Mutational analysis of a minibinder against Neisseria meningitidis HPr

Target, the phosphocarrier protein HPr of Neisseria meningitidis serogroup A: MLKQSIEIINKLGLHARASNKFTQTASQFKSEVWVTKNDSRVNGKSIMGLMMLAAAKGTVIELETDGADEAEAMRALTDLINGYFGEGE

Starting minibinder, 92 residues: SDEEIKKLVEDTRELTEAQLREMREDLRKKLGEEFLNAMDAALDKYPGAPVVKQVEEAAKVTKKFRPGFSDELATIIGAVMVVIYERLILNQ

The predicted pose of the binder on its target:
């Protein structure tokens, strides 16, 4: 199991499009994926779960990946976030 | 702001019907059937209203059922519910 804190840096945060891209990426992996903001922990493969975090730009979240491909999942998800969910901003 | 609400709706409209149906079921589990019924009834009152007005009314329903939700979260859920309503309930 891996855990990593990461800052949301895209302008709109975990809105519908970003949450969709996160879940599509997370679902490529067999590992469980969890996302925590404050005391709220949600399934990283659930669009509505991610949106309900209301994680705006500047929010620090905790990513968890747990499974045989957990390292690859963590890298893919952190690359996605650091790449502004492919939105250019 | 009105621009942020419009953008939230536009982004949510990019989701597929299958994804919207999954999100509606998730909201049913989290907020209950009575929430969904109240939401549909509220949106039935505004069939030609601007989308910002529809989202604001949907956010009010959300706050009624969950007074502890922030205005931001209520607005997010409201925008999702407006898109769900127009795509899945109005049979568009």
């Amino acid at each position: 199991m891996l855990k990593q804190s990461i800052e949301i840096i895209n302008k709109l945060g975990l809105h519908a499009r970003a949450s969709n891209k996160f879940t599509q990426t997370a679902s490529q992996f067999k590992s469980e994926v969890w996302v925590t903001k404050n005391d709220s922990r949600v399934n990283g493969k659930s669009i509505m779960g991610l949106m309900m975090l209301a994680a705006a730009k500047g929010t620090v979240i905790e990513l968890e990946t747990d499974g045989a491909d957990e390292a690859e999942a963590m890298r893919a998800l952190t690359d996605l976030i650091n790449g502004y969910f492919g939105e250019g901003e | 702001s009105d621009e942020e609400i419009k953008k939230l709706v536009e982004d949510t409209r990019e989701l597929t019907e299958a994804q919207l149906r999954e999100m509606r079921e998730d909201l049913r589990k989290k907020l209950g059937e009575e929430f969904l019924n109240a939401m549909d009834a509220a949106l039935d009152k505004y069939p030609g209203a601007p989308v910002v007005k529809q989202v604001e009314e949907a956010a009010k329903v959300t706050k009624k059922f969950r007074p502890g939700f922030s205005d931001e979260l209520a607005t997010i859920i409201g925008a999702v519910m407006v898109v769900i309503y127009e795509r899945l309930i109005l049979n568009q």

The site spanned two stretches of the target. One was largely polar, with His15, Arg17 and Asn20 alongside Leu12 and Ala16. The other was mostly hydrophobic, with Ile47, Met48, Met51, Met52 and Ala54 following Ser46. All structures and effects on binding were computed rather than measured, with a model scoring each interface.

In the starting design, binder Asp11 hydrogen-bonded to target His15, and binder Leu15 lay against target Ala16 and Asn20. From the binder's second helix, Gln19 and Asp26 hydrogen-bonded to target Asn20 and Ser46, respectively, while Met23, Leu27 and Lys30 met the hydrophobic stretch. Binder Phe69 in a loop and Leu73, Ile76 and Val80 in the fifth helix covered more of that stretch. Each variant was made from the best design so far, called the parent, and compared with it.

1. T12I replaced a threonine in the binder's first helix that only grazed target Ala16. The variant was slightly superior by the score and became the parent. Ile12 packed against target Met51, while binder Val80 lost its contact with that residue. A larger, fully nonpolar side chain probably suited the methionine better than threonine did.

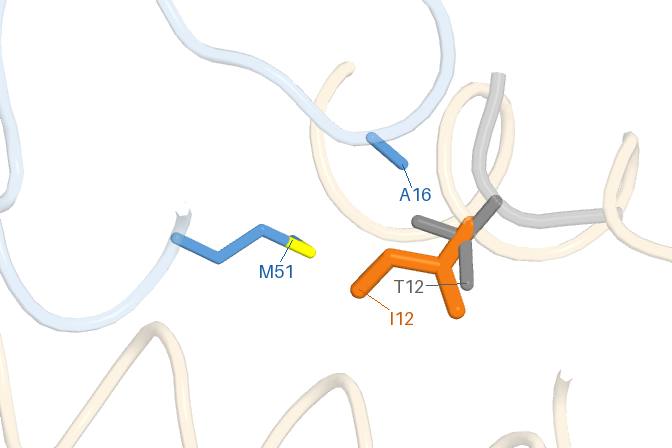
T12I is shown with target Ala16 and Met51, with the old side chain in gray, the new one in orange and the target's residues in blue. Each close-up shows one of several predicted models, with close polar atoms joined by dashes; the text goes by what most predictions agree on, which may be fewer bonds.

2. Y46I changed a binder loop residue that had no steady contact with the target. It slightly outperformed the parent in silico and was carried forward. Ile46 made no steady contact either, so the interface did not explain the gain.

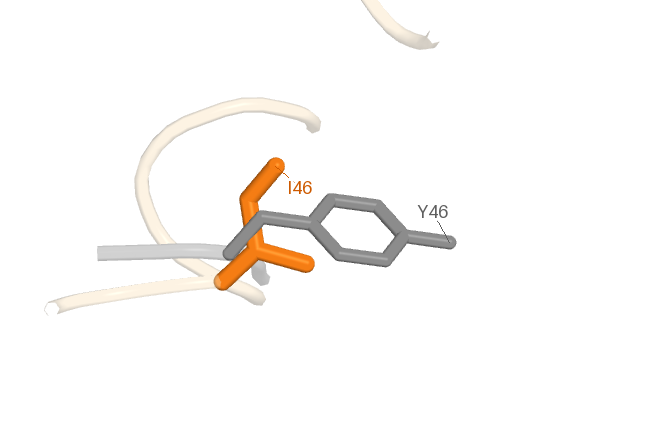
Y46I is shown, with no target residue close enough to be drawn.

3. R66F put an aromatic ring in place of a binder loop arginine that did not engage the target. The score was about level, and the parent was retained. Phe66 also stayed off the target. Binder Lys30 and Phe69 lost their packing against target Met52, which suggested that these contacts contributed little.

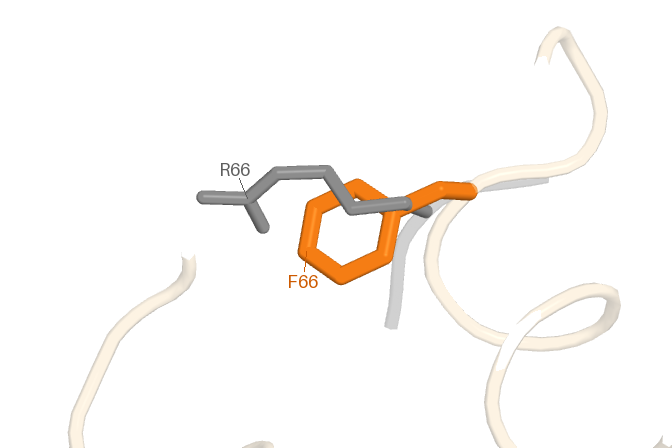
R66F is shown, with no target residue within drawing range.

4. E4V + N37E + E56R + R66F altered the binder's first, third and fourth helices and a loop, all at positions without steady target contacts. This variant roughly matched the parent in silico and was not kept. None of the new side chains engaged the target. Binder Glu72 gained a contact with target Ala54, and binder Lys30 and Phe69 again left target Met52 at no evident net cost.

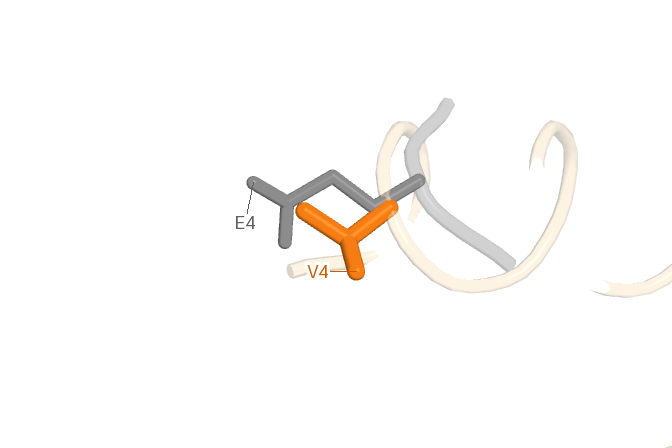
E4V is shown, with no target residue near enough to appear.

5. K7E + I46Y + A59V + R66E reversed two binder charges, restored Tyr46 and enlarged an alanine in the fourth helix. Of the old residues, only Lys7 reached the target, brushing its Leu12. The combination was inferior by the score, so the parent stood. The new residues made no steady target contacts. Binder Glu14 and Glu72 gained packing against target Arg17 and Ala54, respectively, while binder Phe69 lost target Met52 and binder Ile76 lost target Ala54. Undoing Y46I plausibly accounted for part of the decline, but the four effects could not be separated.

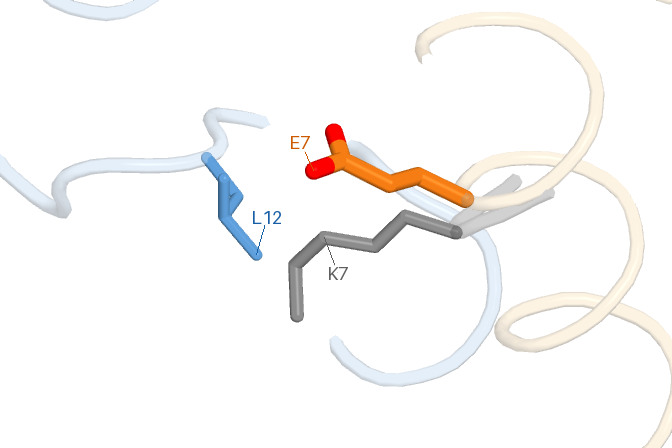
K7E is shown with target Leu12.

6. L8N + E34A + A79Q + Y85W changed residues in the binder's first, third and fifth helices, none in steady contact with the target. By the score the variant was slightly superior, and all four mutations entered the parent. The new side chains also stayed off the target. Binder Val80 regained target Met51, but binder Asp11 lost its packing against target Ala16 and its hydrogen bonds to the target backbone at Ala16 and Arg17. Binder Lys7 also came near the like-charged target Arg17. These mixed shifts gave no clear explanation for the gain.

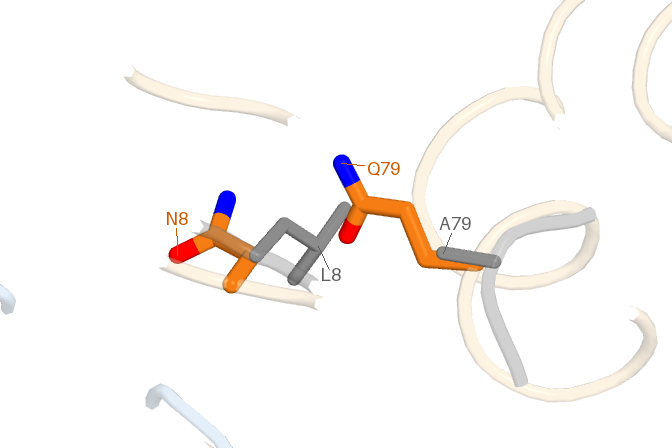
L8N + A79Q are shown, with no target residue close enough to be drawn.

7. K7E + I76T + G78A + L90K replaced binder Lys7, then near target Arg17, and binder Ile76, which packed against target Met51 and Ala54. Binder Gly78 and Leu90 had no steady target contacts. The variant underperformed in silico and was dropped. Glu7 removed the like-charge pairing and only skimmed target Leu12. Thr76 kept target Met51 but lost Ala54, and binder Phe69 lost target Met52, although binder Asp11 gained contacts with target His15 and Ala16. A smaller, more polar residue at position 76 may have covered the hydrophobic patch less well, but this mutation was not tested alone.

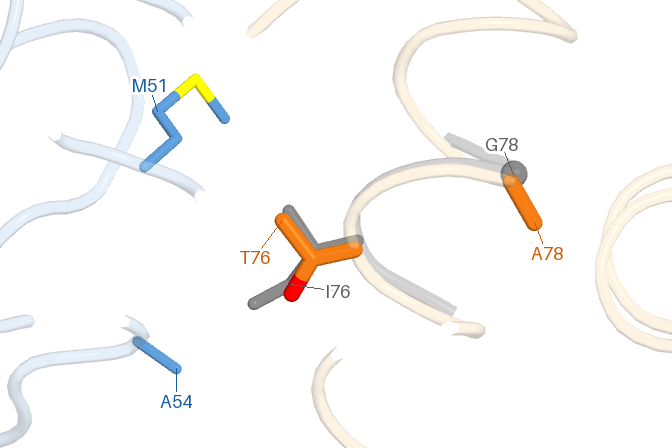
I76T + G78A are shown with target Met51 and Ala54.

8. P50S + G78A + M81Y + L90A changed a binder loop proline and three residues of the fifth helix, all lacking steady target contacts. It outperformed the parent in silico and replaced it. None of the new residues contacted the target steadily, but binder Ile77 now packed against target Met52. The mutations may have adjusted how the fifth helix sat, and alanine generally favors a helix more than glycine does. No single mutation could be credited.

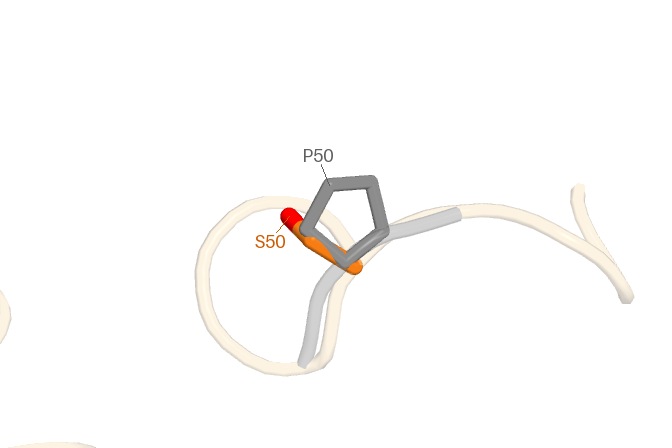
P50S is shown, with no target residue within drawing range.

9. R87T replaced an arginine in the binder's fifth helix that had no steady partner on the target. The result was essentially unchanged by the score, and the parent stayed. Thr87 found no partner either. Binder Lys7 and Leu15 picked up target Leu12 and Ile47, respectively, while binder Ile77 lost target Met52. That loss cast doubt on the Ile77 contact as the source of the previous gain.

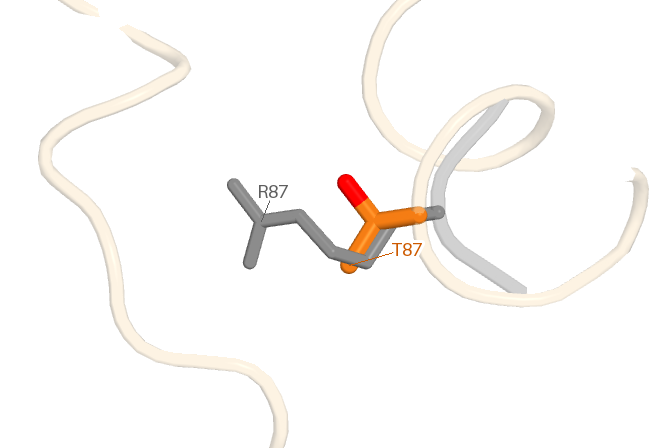
R87T is shown, with no target residue near enough to appear.

10. D26S shortened a residue of the binder's second helix that hydrogen-bonded to target Ser46 and lay against target Met48. In silico it performed about as well as the parent, and it was not adopted. Ser26 kept the Met48 contact but not the hydrogen bond. Neither that bond nor the negative charge appeared essential, perhaps because water could satisfy the target's serine equally well.

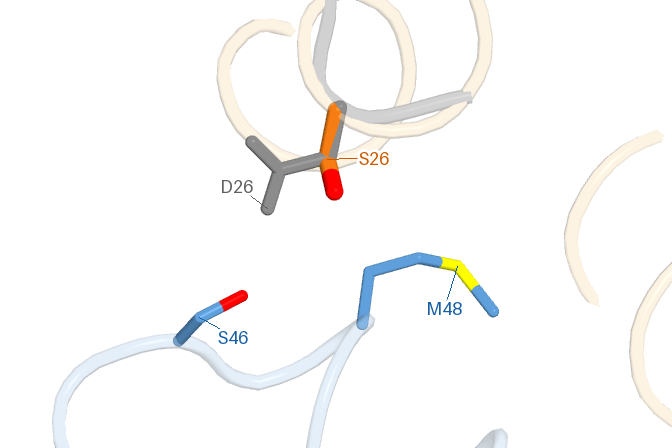
D26S is shown with target Ser46 and Met48.

11. D11Y + L15Y + E72I + I76E changed four binder interface residues. In the parent, Asp11 formed a salt bridge with target Arg17, Leu15 touched target Asn20, Glu72 touched target Ala54, and Ile76 covered target Met51 and Ala54. The variant was far inferior by the score and was discarded. Tyr11 packed against target Arg17 and Asn20 and hydrogen-bonded to the latter. Tyr15 hydrogen-bonded to the backbone of target Ala16 and touched target Asn20 and Ile47. Ile72 had no steady contact, and Glu76 lay against target His15. Binder Asn8 gained a hydrogen bond to target Arg17, but binder Glu14 lost its salt bridge there, and binder Ile12 lost target Ala16 and Met51. The bulky tyrosines and a charge facing the hydrophobic patch probably shifted the binder, and the new contacts apparently could not make up for the lost salt bridges and packing.

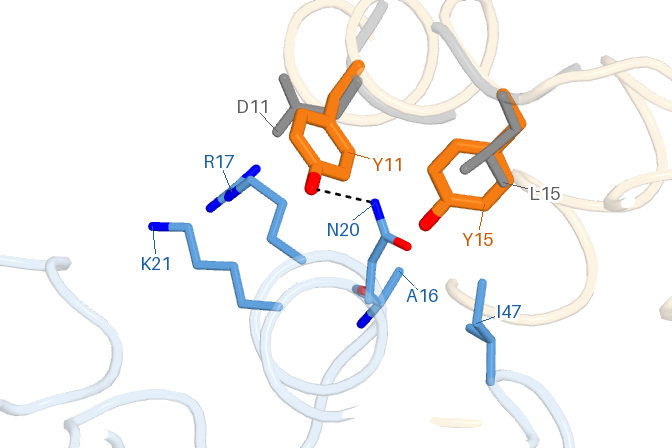
D11Y + L15Y are shown with target Ala16, Arg17, Asn20, Lys21 and Ile47, with the old binder laid onto the new pose.

12. N8M + P47V + S50P + A78G changed four binder residues without steady target contacts, the last two back to their starting identities. The score showed no real difference, so the parent was kept. Met8 reached target Leu12 and His15, binder Leu15 gained target Ile47, and binder Ile77 lost target Met52. The tolerated reversions hinted that M81Y or L90A had mattered more in variant 8, although the new Met8 contacts could have masked a loss.

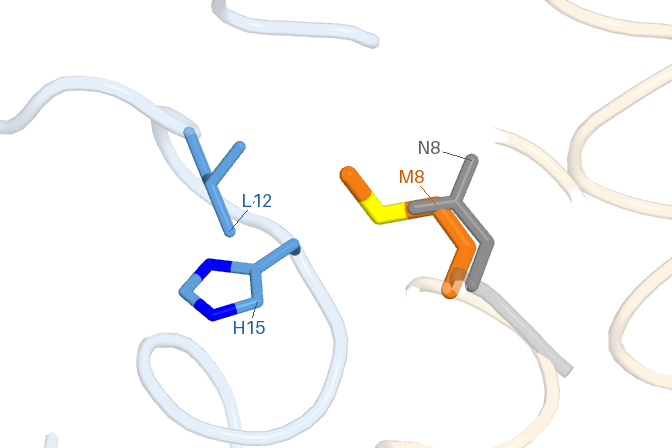
N8M is shown with target Leu12 and His15.

13. R66F was applied to the current parent, in which binder Arg66 still had no steady target contact. The variant was on a par with the parent in silico and was set aside. Phe66 remained off the target. Binder Asp11 added packing against target Arg17, while binder Lys30 and Ile77 lost target Met52, again suggesting that some contacts around this methionine were dispensable.

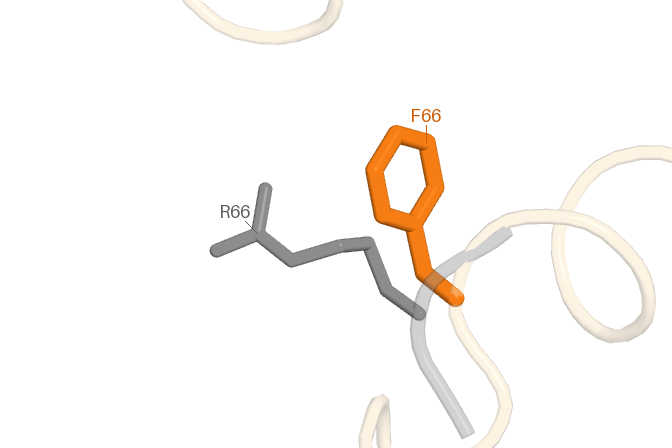
R66F is shown, with no target residue close enough to be drawn.

14. I12Y + E14Q + L15E + L27V replaced four contacting binder residues. Ile12 had packed against target Ala16 and Met51, Glu14 had formed a salt bridge with target Arg17, and Leu15 and Leu27 had touched target Asn20 and Met48, respectively. The variant underperformed in silico by a wide margin and was not kept. The model could not place it reliably on the target, so no new contacts could be assigned. Crowding at position 12, a lost charge at 14, a new charge at 15 and reduced packing at 27 were all possible causes.

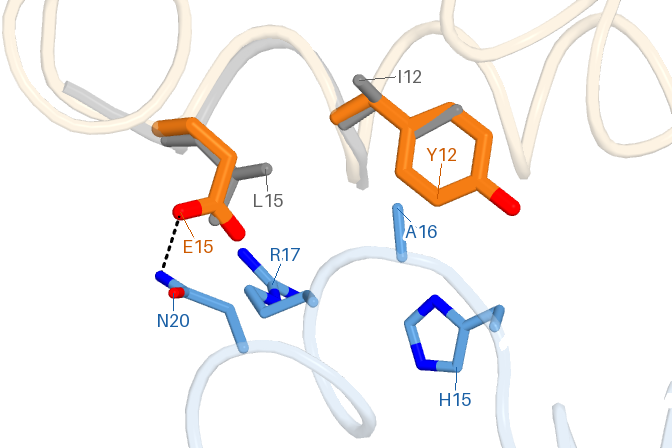
I12Y + L15E are shown with target His15, Ala16, Arg17 and Asn20, with the old binder laid onto the new pose.

The best design overall was variant 8: SDEEIKKNVEDIRELTEAQLREMREDLRKKLGEAFLNAMDAALDKIPGASVVKQVEEAAKVTKKFRPGFSDELATIIAQVYVVIWERLIANQ

It carried L8N + T12I + E34A + Y46I + P50S + G78A + A79Q + M81Y + Y85W + L90A. It was far superior to the starting design by the score, and its interface was predicted with confidence. Of the mutated residues, only Ile12 contacted the target steadily, so much of the gain was probably indirect.

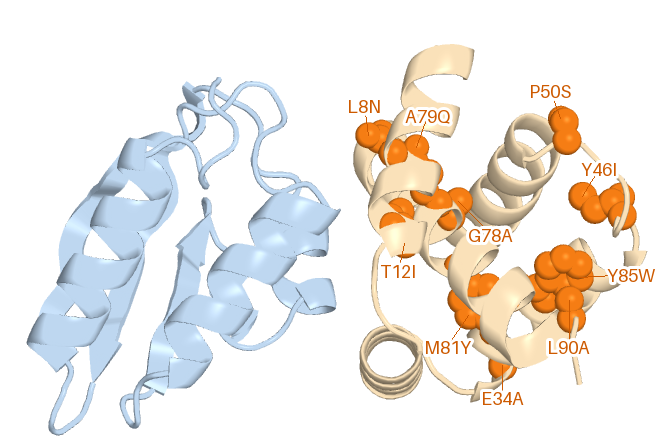
The whole final complex is shown with the target in pale blue, the binder in pale orange and the side chains that differ from the start as orange spheres.

Against this target, the predictions favored nonpolar cover for the methionine-rich patch, with acidic side chains beside it. Binder Met23, Leu27, Leu73, Ile76 and Val80 covered target Ile47, Met48, Met51, Met52 and Ala54. Binder Ile12 bridged target Ala16 and Met51, and was the only interface mutation to bring a gain, though slight, on its own. On the polar side, binder Asp11 and Glu14 paired with target Arg17, while binder Leu15 packed against target Asn20 and binder Gln19 hydrogen-bonded to it. The hydrogen bond from binder Asp26 and the contacts of binder Lys30, Phe69 and Ile77 with target Met52 seemed less important. The predictions disfavored combinations that put tyrosine at binder positions 11, 12 or 15, removed an acidic partner of target Arg17, or made binder position 76 polar or charged, although each of these changes was tested only alongside others.